Designing a minibinder against TraO

This site on TraO, a conjugal transfer protein from Gammaproteobacteria, mixes nonpolar side chains with exposed backbone and positively charged groups. A binder has to cover the greasy parts while leaving the polar ones either a partner or access to water.

Target sequence: MTDFPGQNASRPRLVAEVGFFVGGDFATSSSRRKHKGAPQMKQRLLVMNGQRIVQTDQGGAWANQKVDKAGALKPGIYNLYMAKEADKSQRHDGVIVHADNNKIYQQIGKNFVMHSKSDFDIVPDIGSAKSISYDAQGKALVAQAVKLSRGRSR

Starting binder, 66 residues: PTLQDYLTMIRTARNIRELNRILGRFIAFEPANYGDFSDADVDLVFVIMEAYDKRMRYLKRLEAAQ

This is the structural model for those sequences.
């Protein structure tokens, strides 16, 4: 596994500078690939130093977008961009780690699922452990997650 | 460097600048490879981040004592 096919361009991170458009994407004066510029950037959380840092990646560099208190979240790197849409036919038990304008992200073990915010009457608190399922109408049903003690001996 | 190498480097970093340089390399490395990590590797990532928090607190105390 390699760093990335570095184009020798440690400085081109200065892409916003003079040489930025030097890639001469094309004859157009300032190329506009107009169509594709989708703004869906990858999202992750960096939890460290008591902070929850929301980061987005736009072409290979993570940028801080928002910083909140970590609360109950453990230190770590939470790669939300790997989240899968929640299967509405199943129950999902886990910790709510993030909510953006459209999605609510829940950590289930080592994986993440995302729920559509529009299916919820109330967005669950970040850091809370929830059991999320869906009714026949696709509306989210939120309850406290069942916590199993690890083999308590008597 | 491996995940275990990162953990060792974080635990022995001598000053805040060195610690932050090591972390910067680690967080760039980890996201690129997350999909290939085993469950144990993912656990180690969380251990590494806890170690970073602990080392940072220690180094800040050292600087404050000057």
């Amino acid at each position: 596994m390699t760093d990335f096919p570095g184009q020798n361009a440690s400085r081109p991170r200065l892409v916003a500078e003079v040489g930025f458009f030097v890639g001469g994407d094309f004859a157009t004066s300032s190329s506009r690939r107009k169509h594709k510029g989708a703004p869906q950037m990858k999202q992750r959380l960096l939890v460290m130093n008591g902070q929850r840092i929301v980061q987005t990646d736009q072409g290979g560099a993570w940028a801080n977008q928002k910083v909140d208190k970590a609360g109950a979240l453990k230190p770590g790197i939470y790669n939300l961009y790997m989240a899968k849409e929640a299967d509405k036919s199943q129950r999902h038990d886990g910790v709510i780690v993030h909510a953006d304008n459209n999605k609510i992200y829940q950590q289930i073990g080592k994986n993440f699922v995302m729920h559509s915010k529009s299916d919820f009457d109330i967005v669950p608190d970040i850091g809370s452990a929830k059991s999320i399922s869906y009714d026949a109408q696709g509306k989210a049903l939120v309850a406290q997650a069942v916590k199993l003690s690890r083999g308590r001996s008597r | 460097p491996t995940l275990q190498d990162y953990l060792t480097m974080i635990r022995t970093a001598r000053n805040i600048r060195e610690l932050n340089r090591i972390l910067g390399r680690f967080i760039a490395f980890e996201p690129a490879n997350y999909g290939d990590f085993s469950d144990a590797d993912v656990d180690l990532v969380f251990v590494i981040m806890e170690a970073y928090d602990k080392r940072m607190r220690y180094l800040k105390r050292l600087e404050a004592a000057q």

Every structure here is predicted, and every binding outcome is computed from those structures rather than measured.

At the start, Leu23, Phe26 and Ile27 on the binder's helix 2 rest against target Met48, Ile77 and Leu46, respectively. On helix 3, binder Phe46 and Met49 cover the target stretch from Pro75 to Tyr78, while binder Asp43 pairs with target Lys110. Each trial makes one or more swaps in the template, meaning the best design so far.

1. G35D raises predicted affinity sharply. Neither glycine nor aspartate at this helix 2 position holds a steady contact with the target, so local contacts do not explain the gain. The binder does shift its pose, and replacing a flexible glycine may favor a more suitable backbone shape. This design becomes the template.

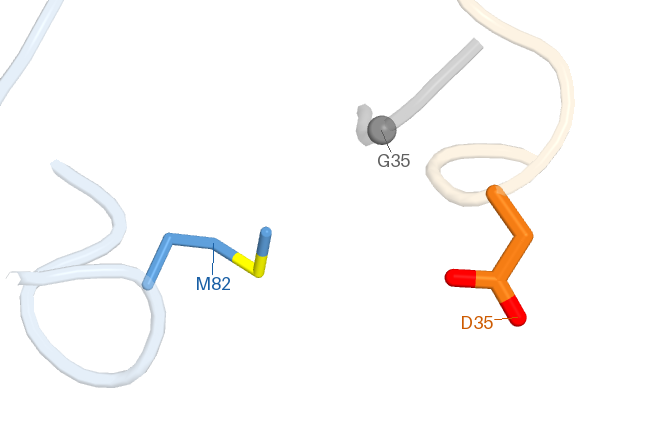
G35D is shown near target Met82, with the old side chain in gray, the new one in orange and the target in blue. These views use one predicted model apiece and draw its polar contacts as dashes; the description keeps to bonds found in a majority of the models.

2. With E30D/P31E, the model finds binding far more likely. On helix 2, the shorter Asp30 gives up a salt bridge to target Arg44 but still touches Ile77 and hydrogen-bonds to Asn79. Binder Glu31 keeps proline's contact with target Trp62, adds a hydrogen bond to it and pairs with Lys42, despite the like charge of nearby Asp57. As the pose shifts, binder Tyr34 and Phe37 gain hydrogen bonds to target Lys110. Removing a proline may also help the helix, but neither swap can be credited alone. Both are carried forward.

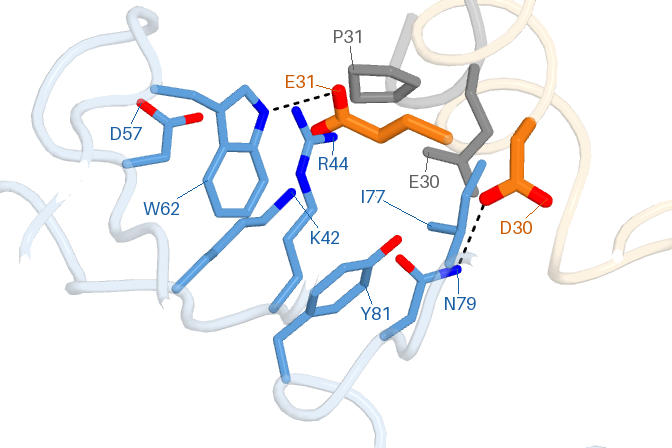
E30D/P31E is shown among target Lys42, Arg44, Asp57, Trp62, Ile77 and Asn79.

3. M49Y lowers predicted affinity. On helix 3, tyrosine meets the same target residues as methionine: Met48, Pro75, Gly76 and Ile77. The binder moves, however, drawing its Phe26 and Asp30 off target Ile77 and its Ile27 off target Leu46. The rigid ring probably fits only at the expense of helix 2, and the template keeps Met49.

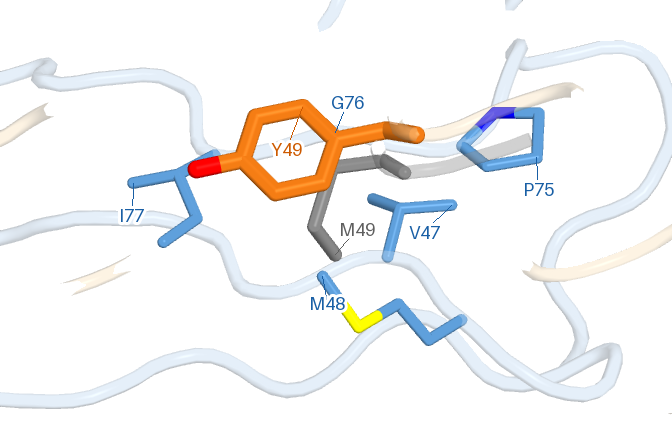
M49Y is shown with target Met48, Pro75, Gly76 and Ile77.

4. F46L leaves predicted affinity about level. The phenylalanine on helix 3 lies against target Pro75, Gly76, Tyr78 and Arg150, whereas leucine reaches only Lys74. In the altered pose, the backbones of binder Tyr34 and Asp35 form hydrogen bonds to target Lys110, which may offset the lost packing. The swap is not kept.

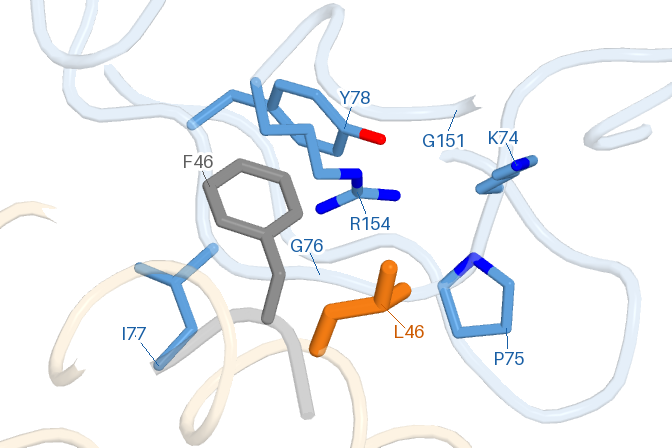
F46L appears beside the target stretch from Lys74 to Tyr78.

5. F46Y is about as likely to bind as the template, by the model. Tyrosine retains contact with target Gly76 and Tyr78, trading Pro75 and Arg150 for hydrogen bonds to Gln107 and the Ile77 backbone. These bonds may only repay the lost contacts and the cost of stripping water from the hydroxyl. The template is unchanged.

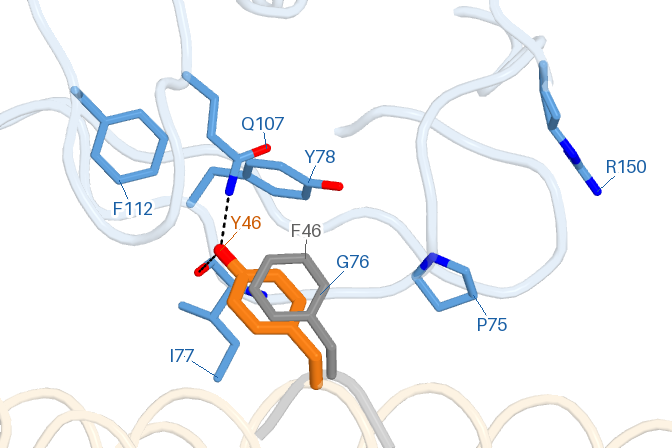
F46Y is drawn with target Gly76, Ile77, Tyr78 and Gln107.

6. After E31T, predicted affinity hardly moves. Threonine replaces the glutamate's links to target Lys42 and Trp62 with a hydrogen bond to Arg44, and removes the like charge near Asp57. The Lys42 salt bridge thus seems replaceable, and is unlikely to account by itself for the gain in trial 2. The template retains Glu31.

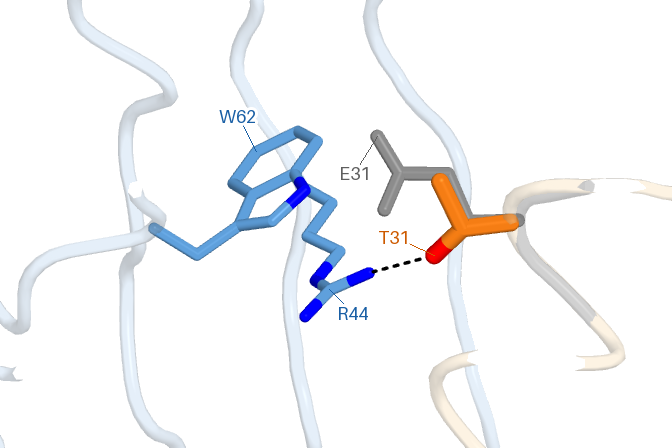
E31T is shown with target Arg44 and Trp62, the old binder laid onto the new pose.

7. F37L makes little difference to predicted affinity. In the loop between helices 2 and 3, binder Phe37 hydrogen-bonds to target Lys110 through its backbone, while leucine makes no lasting contact. Neither the ring nor that bond appears essential. The swap is set aside.

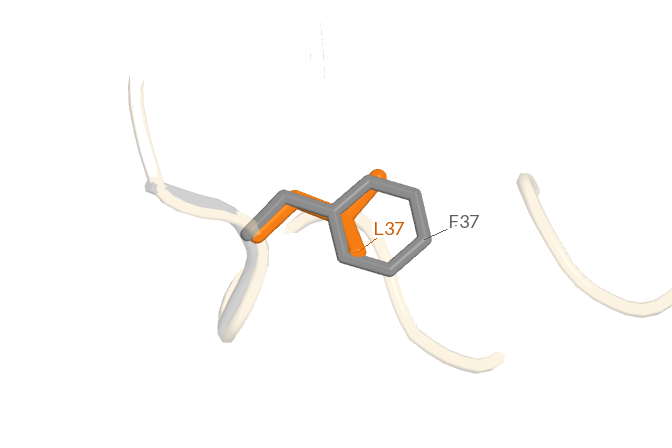
F37L is shown with the old binder overlaid on the new pose and no target residue near enough to draw.

8. F26E makes the design far less likely to bind, by the model. The phenylalanine on helix 2 leans on target Ile77, which glutamate only grazes, and binder Asp30 loses its hydrogen bond to target Asn79. A plausible cause is the cost of placing a charge against a nonpolar surface with no partner. The template keeps Phe26.

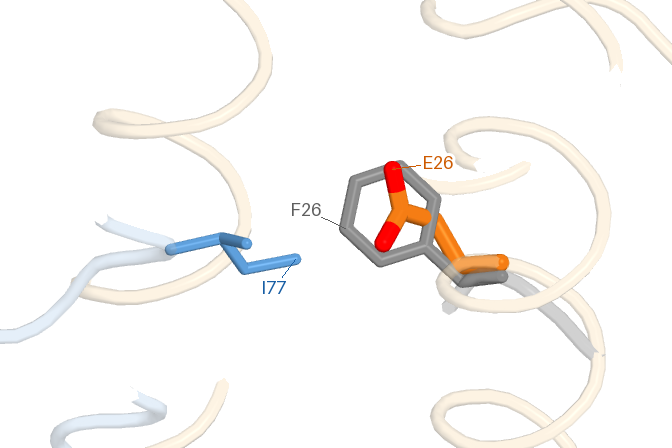
F26E appears beside target Ile77, with the old binder superimposed on the new pose.

9. Y34R holds predicted affinity roughly steady. The tyrosine on helix 2 touches target Asn79, Met82 and Lys110 and bonds to the Lys110 backbone; arginine keeps only Met82. Binder Glu31 loses its salt bridge and binder Phe37 its hydrogen bond, but binder Asp43 pairs with target Lys110, perhaps compensating. The template retains Tyr34.

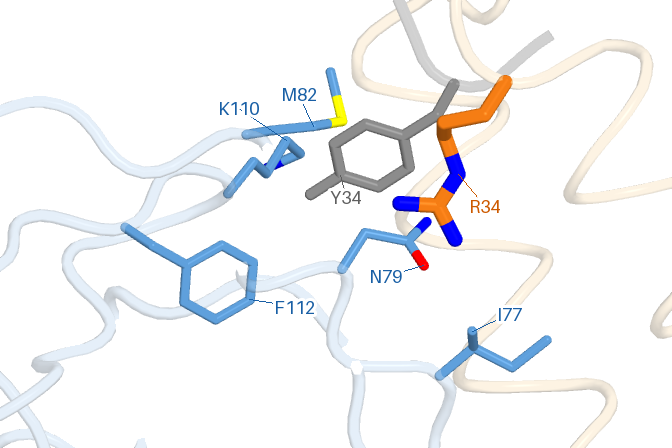
Y34R is shown among target Asn79, Met82, Lys110 and Phe112.

10. With F26L, the model sees about the same likelihood of binding. Leucine lacks the ring's steady contact with target Ile77, and binder Met49 parts from target Met48. Since the Ile77 contact can go at little cost, the drop in trial 8 more likely reflects the added charge than the missing ring. The template stands.

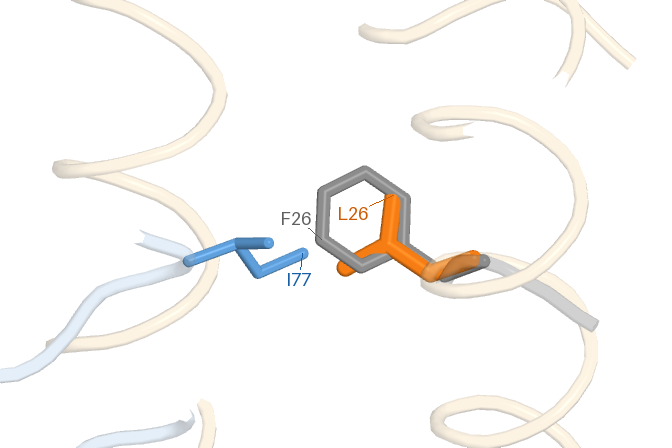
F26L is drawn next to target Ile77.

11. D30T/E50A produces no clear change in predicted affinity. Binder Thr30 touches target Ile77 without aspartate's hydrogen bond to Asn79, and Ala50 on helix 3 scarcely reaches target Pro75, where glutamate rested. The pose shifts, and binder Phe26, Glu31 and Tyr34 each lose an interaction. The contacts do not explain why this costs so little. Neither swap is kept.

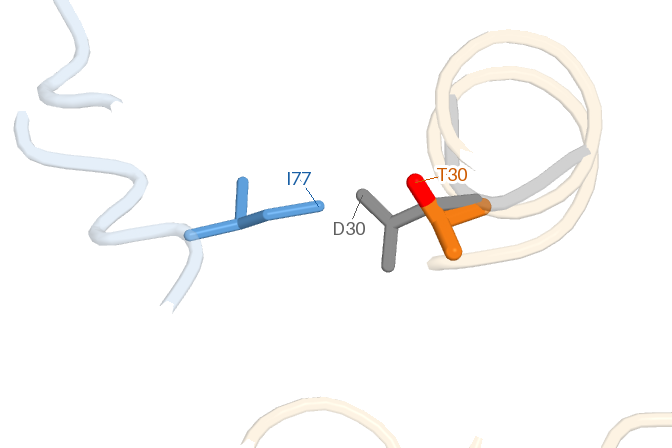
D30T is shown with target Ile77, the old binder laid onto the new pose.

12. Under I27L/V42M, predicted affinity stays about where it was. Leu27 on helix 2 meets target Leu46 and Ile77 just as isoleucine does, and Met42 on helix 3 takes over valine's contact with target Lys110. Both positions seem to accept another nonpolar shape, at least in combination. The template takes neither swap.

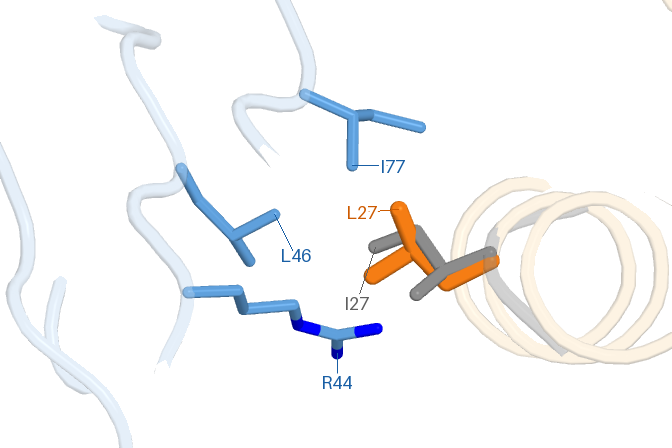
I27L appears with target Arg44, Leu46 and Ile77, the old binder overlaid on the new pose.

13. F37Y is neither clearly more nor less likely to bind, by the model. The loop residue loses its backbone hydrogen bond to target Lys110, and binder Tyr34 loses its own bond to that residue. The shifted pose brings binder Tyr52 against target Asn49. Like leucine, tyrosine finds no steady partner from this loop, and it is not adopted.

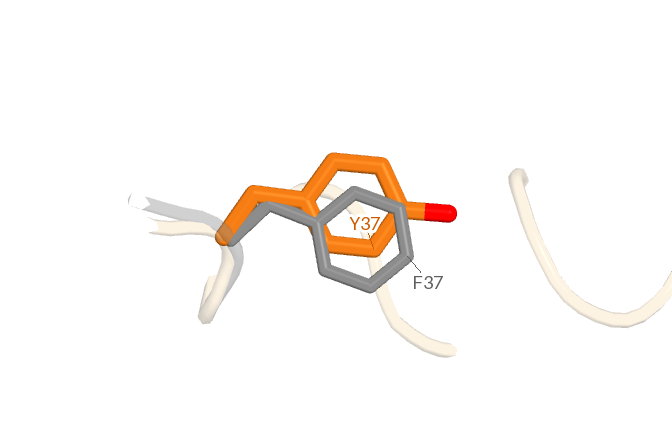
F37Y is shown with the old binder superimposed on the new pose and no target residue within drawing range.

14. F26Y leaves predicted affinity essentially unchanged. Either ring sits against target Ile77. As the pose adjusts, binder Asp35 gains a backbone hydrogen bond to target Lys110, while binder Val45 leaves target Ile77. An uncharged hydroxyl seems acceptable where a carboxylate is costly. The template keeps Phe26.

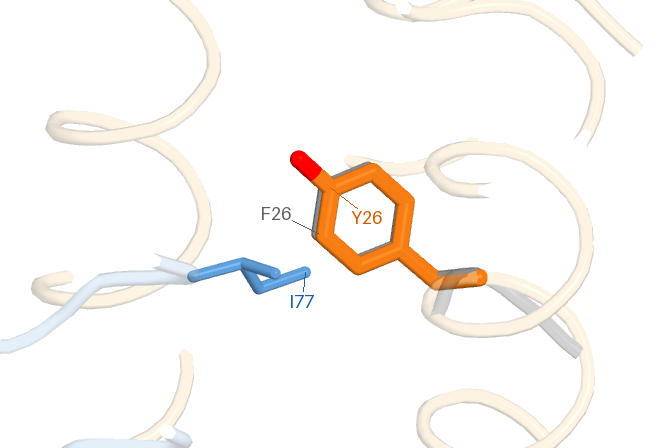
F26Y is drawn beside target Ile77, the old binder laid onto the new pose.

15. With F46H, predicted affinity rises. Histidine keeps the ring contact with target Tyr78 and exchanges packing against Pro75, Gly76 and Arg150 for a contact with Lys74 and a hydrogen bond to the Pro75 backbone. In the new pose, binder Tyr34 reaches target Phe112, and the backbones of binder Tyr34 and Asp35 bond to target Lys110. Leucine also brings the Lys74 and Lys110 interactions, and tyrosine makes other hydrogen bonds, both without a gain. The benefit may therefore lie in this particular bond from a compact ring, or in the Phe112 contact. This design becomes the template.

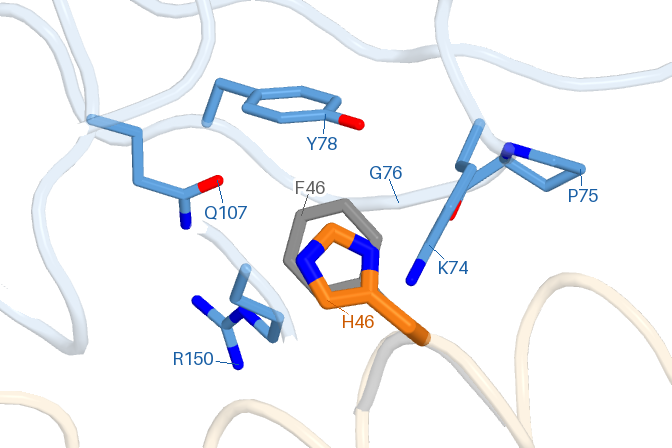
F46H is shown with target Lys74, Pro75, Gly76 and Tyr78, the old binder overlaid on the new pose.

16. D30L is less likely to bind, by the model. Leucine still touches target Ile77 but cannot make aspartate's hydrogen bond to Asn79. The pose changes: binder Ile27 takes the place of binder Phe26 on target Ile77, and binder Glu31 separates from target Lys42. Threonine loses the same hydrogen bond in trial 11 without a clear penalty, though alongside another swap, so leucine's bulk or greasiness is the likelier problem. The template retains Asp30.

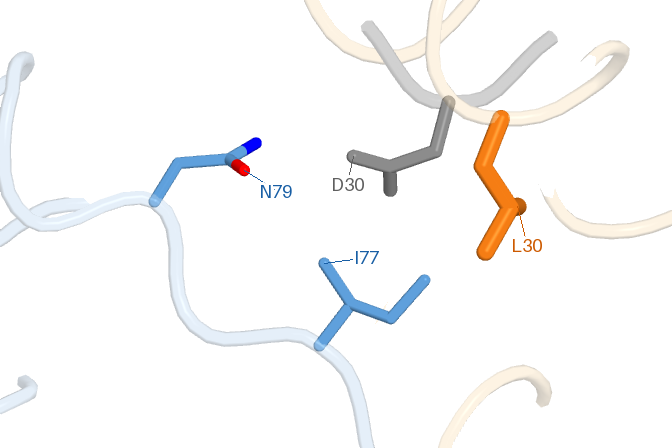
D30L appears with target Ile77 and Asn79.

17. D36E has no appreciable effect on predicted affinity. Both acids on helix 2 merely brush target Lys110, so the longer side chain gains no firm partner even though the pose shifts. The swap is not carried forward.

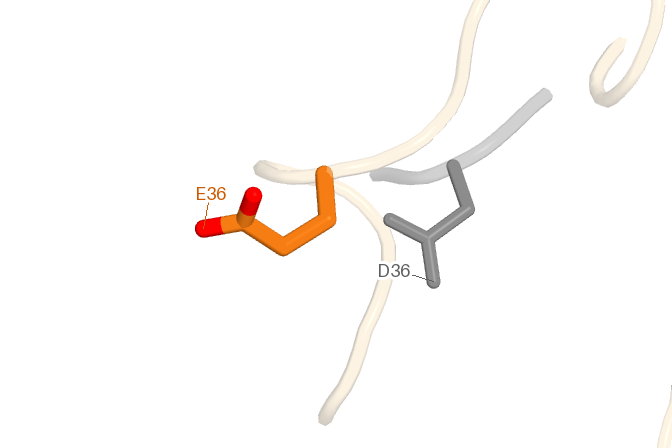
D36E is shown with no target residue close enough to draw.

18. After N20K, predicted affinity is much the same. The asparagine on helix 2 touches target Glu17, while lysine makes no stable contact. An opposite charge nearby does not guarantee a salt bridge, since a long, flexible side chain can remain in water. The template keeps Asn20.

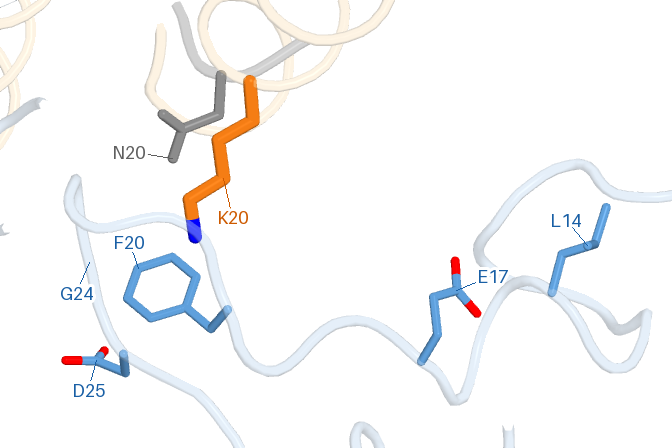
N20K is drawn with target Leu14, Glu17, Phe20 and Asp25.

The best design overall comes from trial 15 and carries E30D/P31E/G35D/F46H. By the model it is far more likely to bind than the starting binder, and its interface is predicted with confidence.

Final sequence: PTLQDYLTMIRTARNIRELNRILGRFIAFDEANYDDFSDADVDLVHVIMEAYDKRMRYLKRLEAAQ

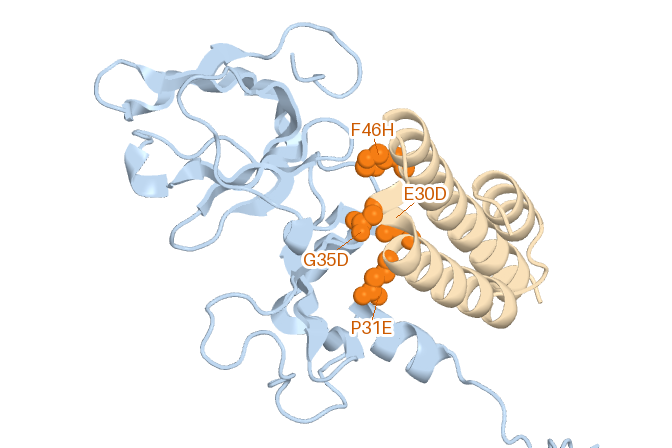
The whole final complex is shown with the target in pale blue, the binder in pale orange and the E30D/P31E/G35D/F46H side chains as orange spheres.

For this target, the predictions favor an uncharged center, with binder Leu23, Phe26, Ile27, Val45 and Met49 covering target Leu46, Met48 and Ile77. Binder position 26 accepts phenylalanine, leucine or tyrosine, while position 49 does better with flexible methionine than with tyrosine. At binder position 46, the preferred residue is histidine, which lies against target Tyr78 and hydrogen-bonds to the Pro75 backbone.

Around that center, the predictions favor polar residues on helix 2. Binder position 30 suits a short, polar side chain facing target Asn79. Binder Glu31 pairs with target Lys42 and Arg44, although threonine does about as well on an earlier template. Aspartate is strongly preferred to glycine at binder position 35, possibly for its effect on backbone shape, in a segment that holds target Lys110 largely through backbone hydrogen bonds. The swaps tried at binder positions 20, 36 and 37 matter little. The changes to avoid, by the model, are a negative charge at binder position 26, a bulky ring at 49 and a larger, greasy side chain at 30.